# Editing a minibinder against a DUF177 domain-containing protein

The target is the DUF177 domain-containing protein from Zetaproteobacteria bacterium.

Target sequence: MFHGDIVSHRWELTLQNLPEEGYFWDTLISPREINEVSATAAEPVEGLVEDVVWQGSLVRKGQVFRLTGQWQACIRRTCCRCLRSFDWHVAGDLERDFQLGVTGPDECMDDVLDPPGHISLVDILREEIWLSWRSDVICREDCAGLCSGCGVNLNASSCRCKKVDDDHPFAVLRQLDLGKDH

Starting binder sequence: SLFEHRERLLDHYNEIRAGHPDDKKLLRKLRRILRDALHELNEMSENGASEEELSEAVEVYKAKLEEAAQ

All structures and binding outcomes here are computed predictions; none has been measured.

## Step 1: R to K at position 28

Changing R to K at position 28, in the binder's second helix, is predicted to be advantageous. The arginine forms salt bridges with target D97 and D110, whereas the lysine pairs with D110 alone. A positive charge still faces this acidic patch, but the contacts do not explain why lysine does better. The K28 design becomes the baseline.

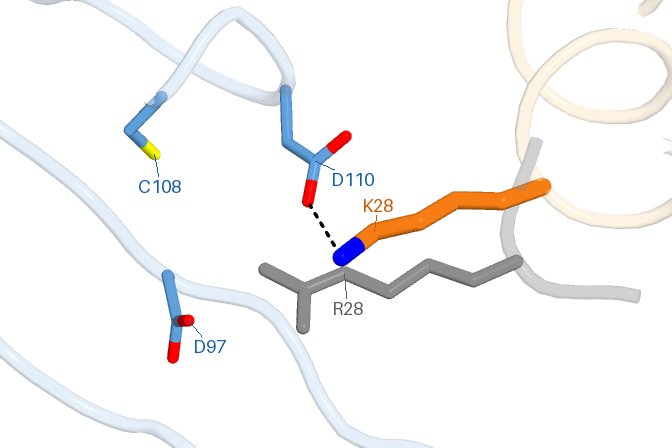
R to K at position 28 beside target D97, C108 and D110, with the old side chain in gray, the new one in orange and target residues in blue. These views use one predicted model apiece and draw its polar contacts as dashes; a bond that most other predictions lack is treated as absent in the text.

## Step 2: N to H at position 14 and N to K at position 42

Together, N to H at position 14 and N to K at position 42 are predicted to be advantageous. In the first helix, binder N14 hydrogen-bonds to the backbone of target W133 and rests against R134. Histidine keeps these contacts, adds a hydrogen bond to the backbone of target L131 and touches S132. In the second helix, binder N42 lies against target A41 and A42, while the longer lysine reaches the backbone of T40 with a hydrogen bond and lies along E43.

The histidine ring plausibly suits the exposed backbone, and lysine the acidic surroundings, but neither edit can be credited separately. Both enter the baseline.

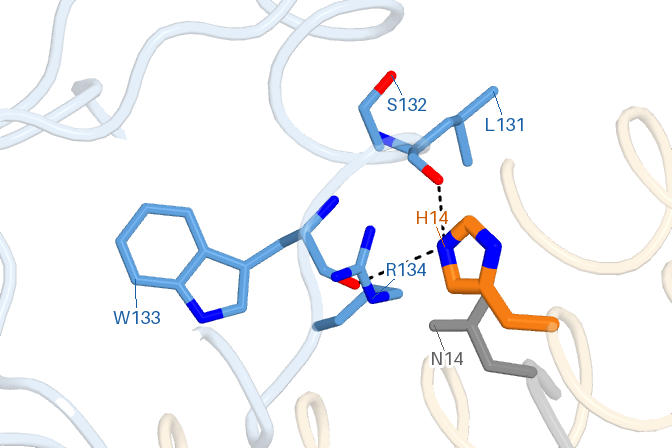
N to H at position 14, with target L131, S132, W133 and R134.

## Step 3: R to N at position 31 and L to I at position 38

This step combines R to N at position 31 with L to I at position 38, both in the second helix, and is predicted to be tolerated, with no clear change. Binder R31 forms a salt bridge with target E128 and leans on L131; the neutral asparagine keeps only the L131 contact. Binder L38 just grazes target A41 and L131, and isoleucine makes no lasting contact. The E128 bridge thus seems dispensable, at least in this combination. Neither edit is kept.

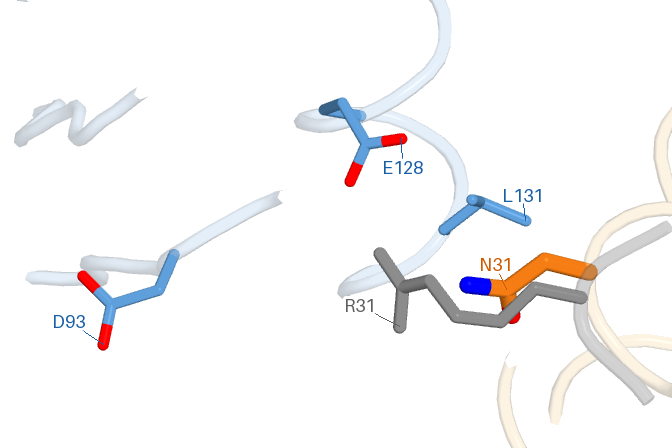
R to N at position 31, with target D93, E128 and L131.

## Step 4: E to D at position 7

In the first helix, E to D at position 7 is predicted to be damaging. The glutamate forms a salt bridge with target R77, hydrogen-bonds to W133 and sits against W133 and S135. Aspartate retains only the contact with S135, and binder F3 also loses touch with target W130 and W133. Since the charge is the same, the likely problem is reach, as aspartate is a methylene group shorter. The baseline keeps E7.

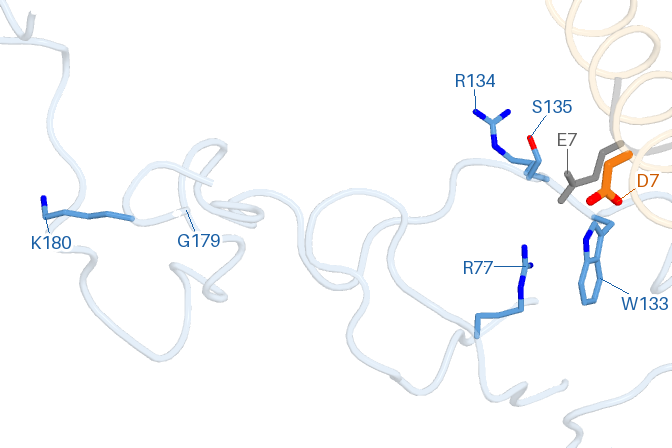
E to D at position 7, among target residues including R77, W133, R134 and S135.

## Step 5: D to T at position 11

The edit D to T at position 11, also in the first helix, is predicted to be severely damaging. Binder D11 hydrogen-bonds to both the backbone and the side chain of target S135. Threonine keeps the side-chain bond but loses the one to the backbone. A carboxylate can accept hydrogen bonds from an amide and a hydroxyl at once, so it may hold this target loop in a way threonine cannot. D11 stays.

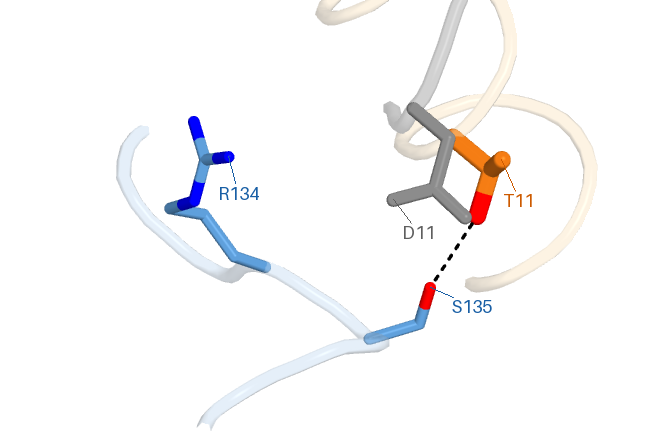
D to T at position 11, next to target R134 and S135.

## Step 6: L to I at position 10 and H to N at position 14

Pairing L to I at position 10 with H to N at position 14 is predicted to be strongly damaging. In the first helix, binder L10 nestles against target W130 and L131, while isoleucine reaches only W130. Restoring asparagine at position 14 gives up the hydrogen bonds to the backbone of target L131 and W133 and the contacts with S132 and R134, leaving a faint touch on W133. Elsewhere, binder D11 loses its bond to the target S135 backbone, and binder K42 comes away from target E43.

The helix appears to sit less well against the target loop, though the blame cannot be divided between the edits. Both are dropped.

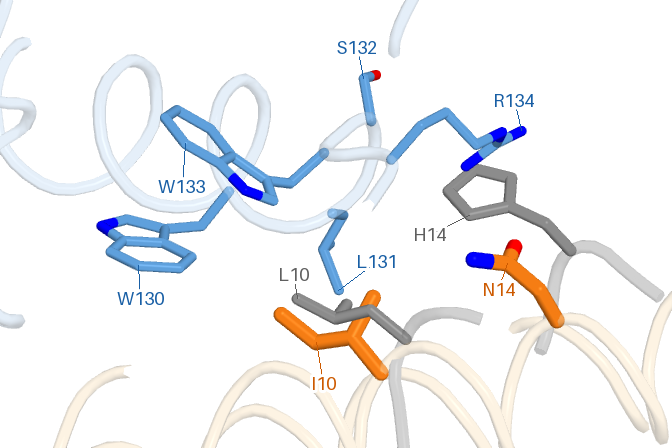
L to I at position 10 and H to N at position 14, with target W130 through R134.

## Step 7: R to E at position 35

Reversing a charge in the second helix, R to E at position 35 is predicted to be damaging. Although binder R35 lies near the like-charged target R96, it rests against R96 and E127 and forms a salt bridge with D110. Glutamate loses that bridge and puts a negative charge against target E127. Binder K24 gains a salt bridge with target E95, but binder R31 loses its bridge to target E128 and ends up near R96. This mostly acidic surface probably favors a positive side chain despite R96, and the baseline retains R35.

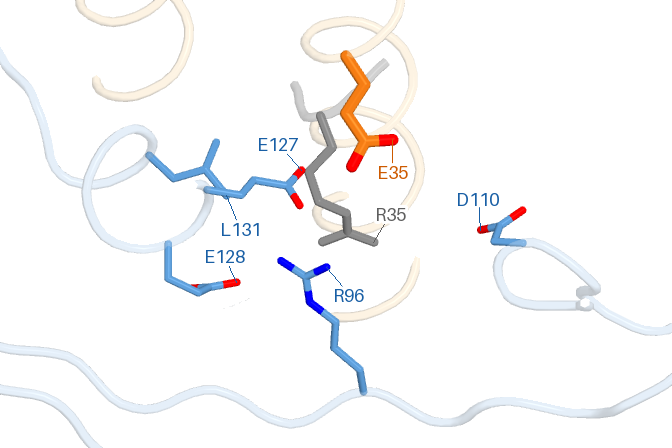
R to E at position 35, with target R96, D110, E127, E128 and L131.

## Step 8: L to A at position 34

Trimming L to A at position 34, in the second helix, is predicted to be advantageous. The leucine presses against target L131, which alanine only brushes. Meanwhile binder L38, a turn further along, settles onto L131. The smaller residue may let the helix seat itself differently, so that a neighbor takes over the hydrophobic contact. A34 joins the baseline.

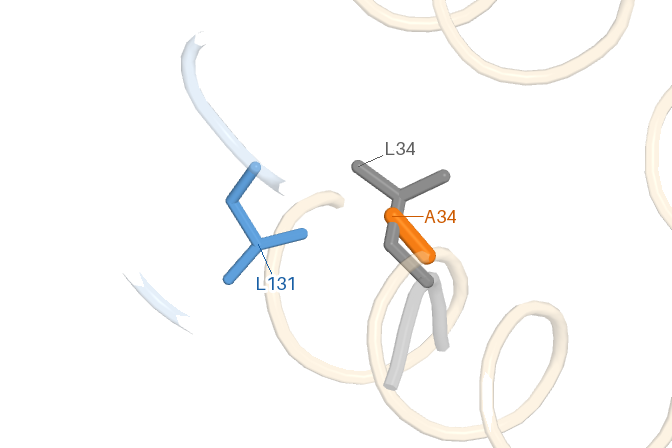
L to A at position 34, beside target L131.

## Step 9: E to A at position 56

In the third helix, E to A at position 56 is predicted to be tolerated and essentially neutral. Neither side chain makes a persistent contact with the target, which fits the lack of any clear effect from removing the charge. The edit is not carried forward.

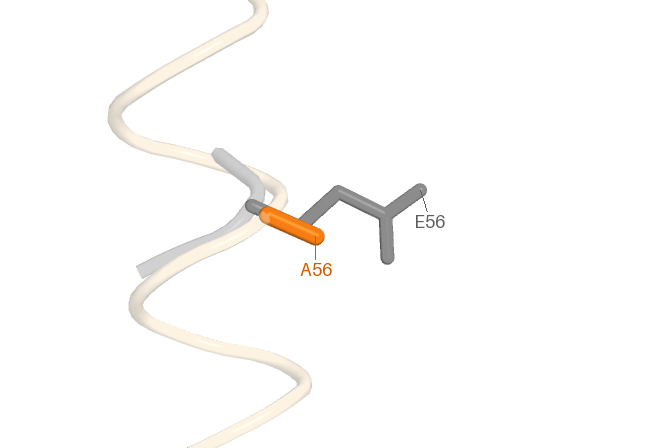
E to A at position 56, with no target residue near enough to be drawn.

## Step 10: R to M at position 6

The first-helix edit R to M at position 6 is predicted to be advantageous. Binder R6 lies against target E43 and W130 and forms a salt bridge with E43. Methionine gives up the bridge but still touches the same residues. In addition, binder L2 now meets target E43 and binder K42 meets target A41, although binder E46 comes near the like-charged target E43.

A flexible, nonpolar side chain may suit the tryptophan ring well enough that, with the added packing nearby, it outweighs the lost charge pair. M6 is adopted into the baseline.

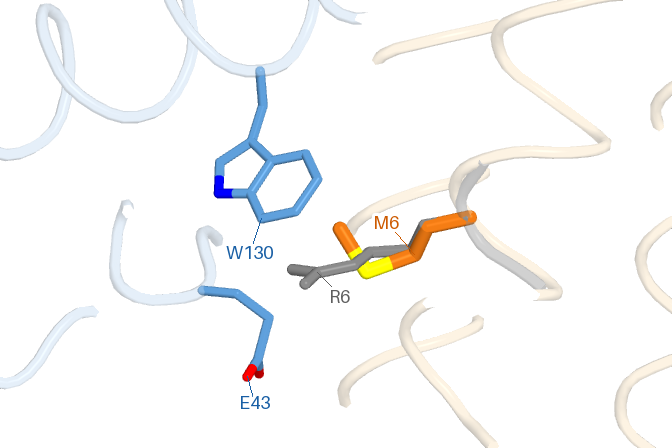
R to M at position 6, with target E43 and W130.

## Step 11: L to H at position 38

Changing L to H at position 38, in the second helix, is predicted to be damaging. In the baseline, binder L38 rests on target L131. Histidine instead hydrogen-bonds to target E43 and E127 and touches W130. At the same time, binder L2 and M6 lose contact with target E43, and binder K42 with target A41. The new hydrogen bonds may not repay the cost of burying a polar ring and disturbing the surrounding packing. L38 remains.

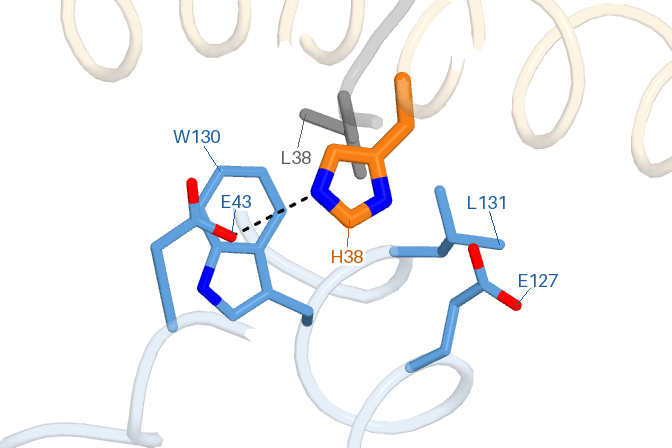
L to H at position 38, with target E43, E127, W130 and L131.

## Step 12: K to I at position 42

Further along the second helix, K to I at position 42 is predicted to be tolerated, leaving the design about level with the baseline. The lysine runs along target A41, A42 and E43 and forms a salt bridge with E43, while isoleucine only skims the alanines. Binder E46, however, gains contact with target A41 and is no longer close to the negative charge of target E43. These shifts may offset the loss. The baseline keeps K42.

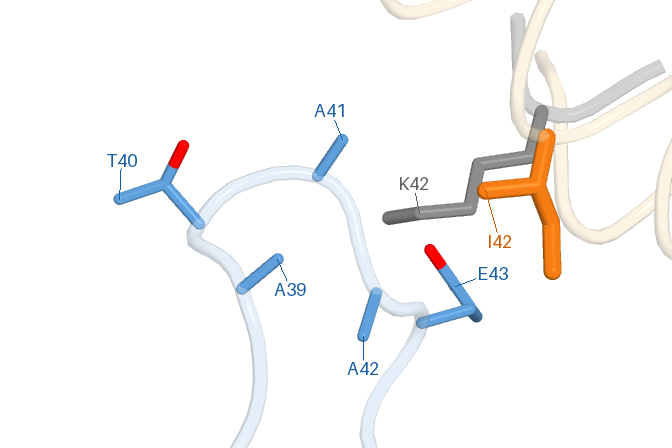
K to I at position 42, alongside target A39 through E43.

## Step 13: L to G at position 10 and R to T at position 35

Made together, L to G at position 10 and R to T at position 35 are predicted to be severely damaging. In the first helix, glycine has no side chain to replace leucine against target W130 and L131, and it scarcely reaches W133. In the second, binder R35 at this stage forms salt bridges with target D111 and E127 and lies against R96, E127 and L131; threonine only grazes E127 and L131.

Binder H14 also loses its bond to the target W133 backbone, binder K28 its bridge to target D110, and binder K42 its contact with target A41, while binder R31 nears the like-charged target R96. Lost packing, lost charge pairing and glycine's tendency to loosen helices could all contribute, and this step cannot separate them. Neither edit is kept.

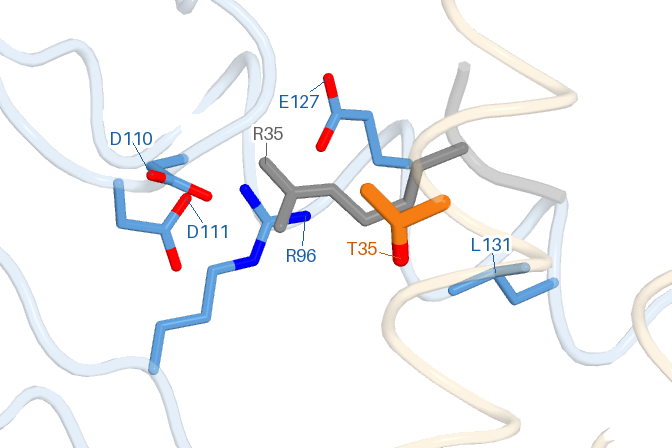
R to T at position 35, with target R96, D110, D111, E127 and L131.

## Step 14: L to F at position 10

Enlarging a first-helix side chain, L to F at position 10 is predicted to be damaging. Phenylalanine keeps leucine's contacts with target W130 and L131 and also reaches W133. In the second helix, though, binder R35 no longer rests on target E127, and binder K42 loses its salt bridge to target E43. Binder E46 also moves off the like charge of target E43. The ring may be too bulky to let both helices fit, suggesting that shape matters here as well as hydrophobicity. L10 stays.

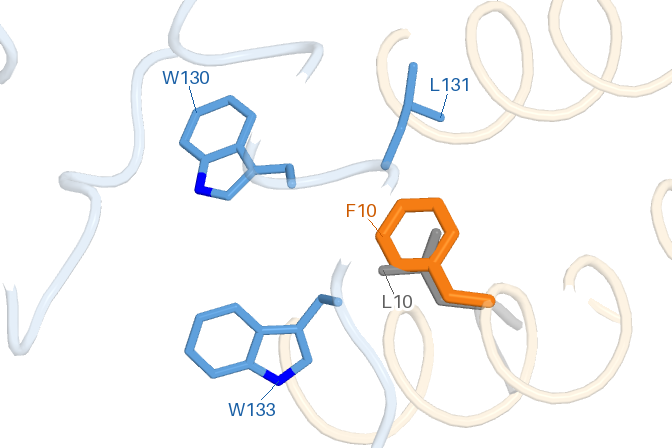
L to F at position 10, with target W130, L131 and W133.

## Step 15: F to R at position 3

Near the start of the first helix, F to R at position 3 is predicted to be tolerated, with little net effect. Binder F3 lies against target W130 and W133. Arginine keeps the W130 contact and forms a salt bridge with the target's E46. Binder L10 loses contact with target L131, and the binder's own E46 is no longer near target E43. A charge pair seems roughly to compensate for the lost hydrophobic packing. The baseline keeps F3.

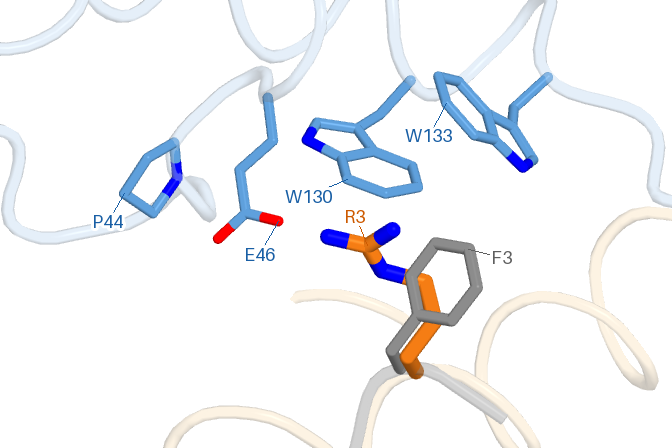
F to R at position 3, with target P44, E46, W130 and W133.

## The final design

The best design overall is the baseline reached in step 10. It carries R to M at position 6, N to H at position 14, R to K at position 28, L to A at position 34 and N to K at position 42. Relative to the start, this combination is predicted to be strongly advantageous, and its interface is modelled with confidence.

Final binder sequence: SLFEHMERLLDHYHEIRAGHPDDKKLLKKLRRIARDALHELKEMSENGASEEELSEAVEVYKAKLEEAAQ

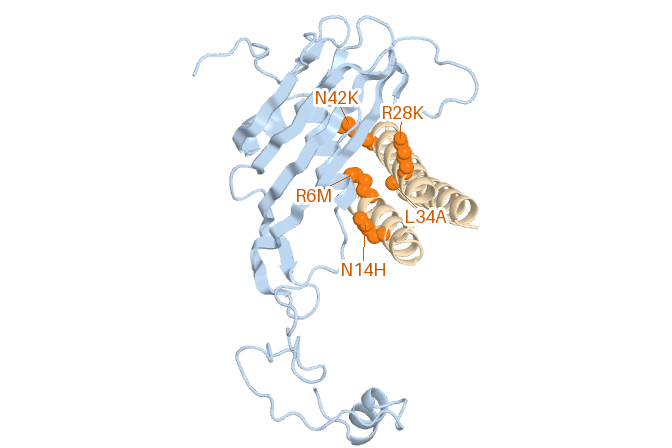
The whole final complex, with the target in pale blue, the binder in pale orange and the side chains that differ from the start as orange spheres.

## What this target wants from a binder

The predictions favor a binder that covers target W130, L131 and W133 with well-fitted nonpolar side chains and hydrogen-bonds to the adjoining backbone. On the binder's first helix, that means methionine at 6, leucine at 10, a glutamate at 7 long enough to reach target R77, and an aspartate at 11 to hold target S135. Histidine at 14 bonds to the target backbone and appears favored, though it is only ever changed alongside another edit. Position 3 accepts phenylalanine or arginine.

On the binder's second helix, the predictions favor lysine at 28 and arginine at 35, facing the acidic patch of target D110, D111 and E127. They also favor a small alanine at 34, with leucine at 38 covering target L131. Binder positions 31 and 42 seem more forgiving, and position 56 lies outside the interface.

The models argue against shortening the acid at binder position 7, replacing the carboxylate at 11 with threonine, or placing an aromatic ring at 10, a negative charge at 35 or histidine at 38. Isoleucine and glycine at 10 are also suspect, although each appears only in a paired edit. Extra contacts at an edited position do not ensure better predicted binding, so each side chain is best judged by how the rest of the interface fits around it.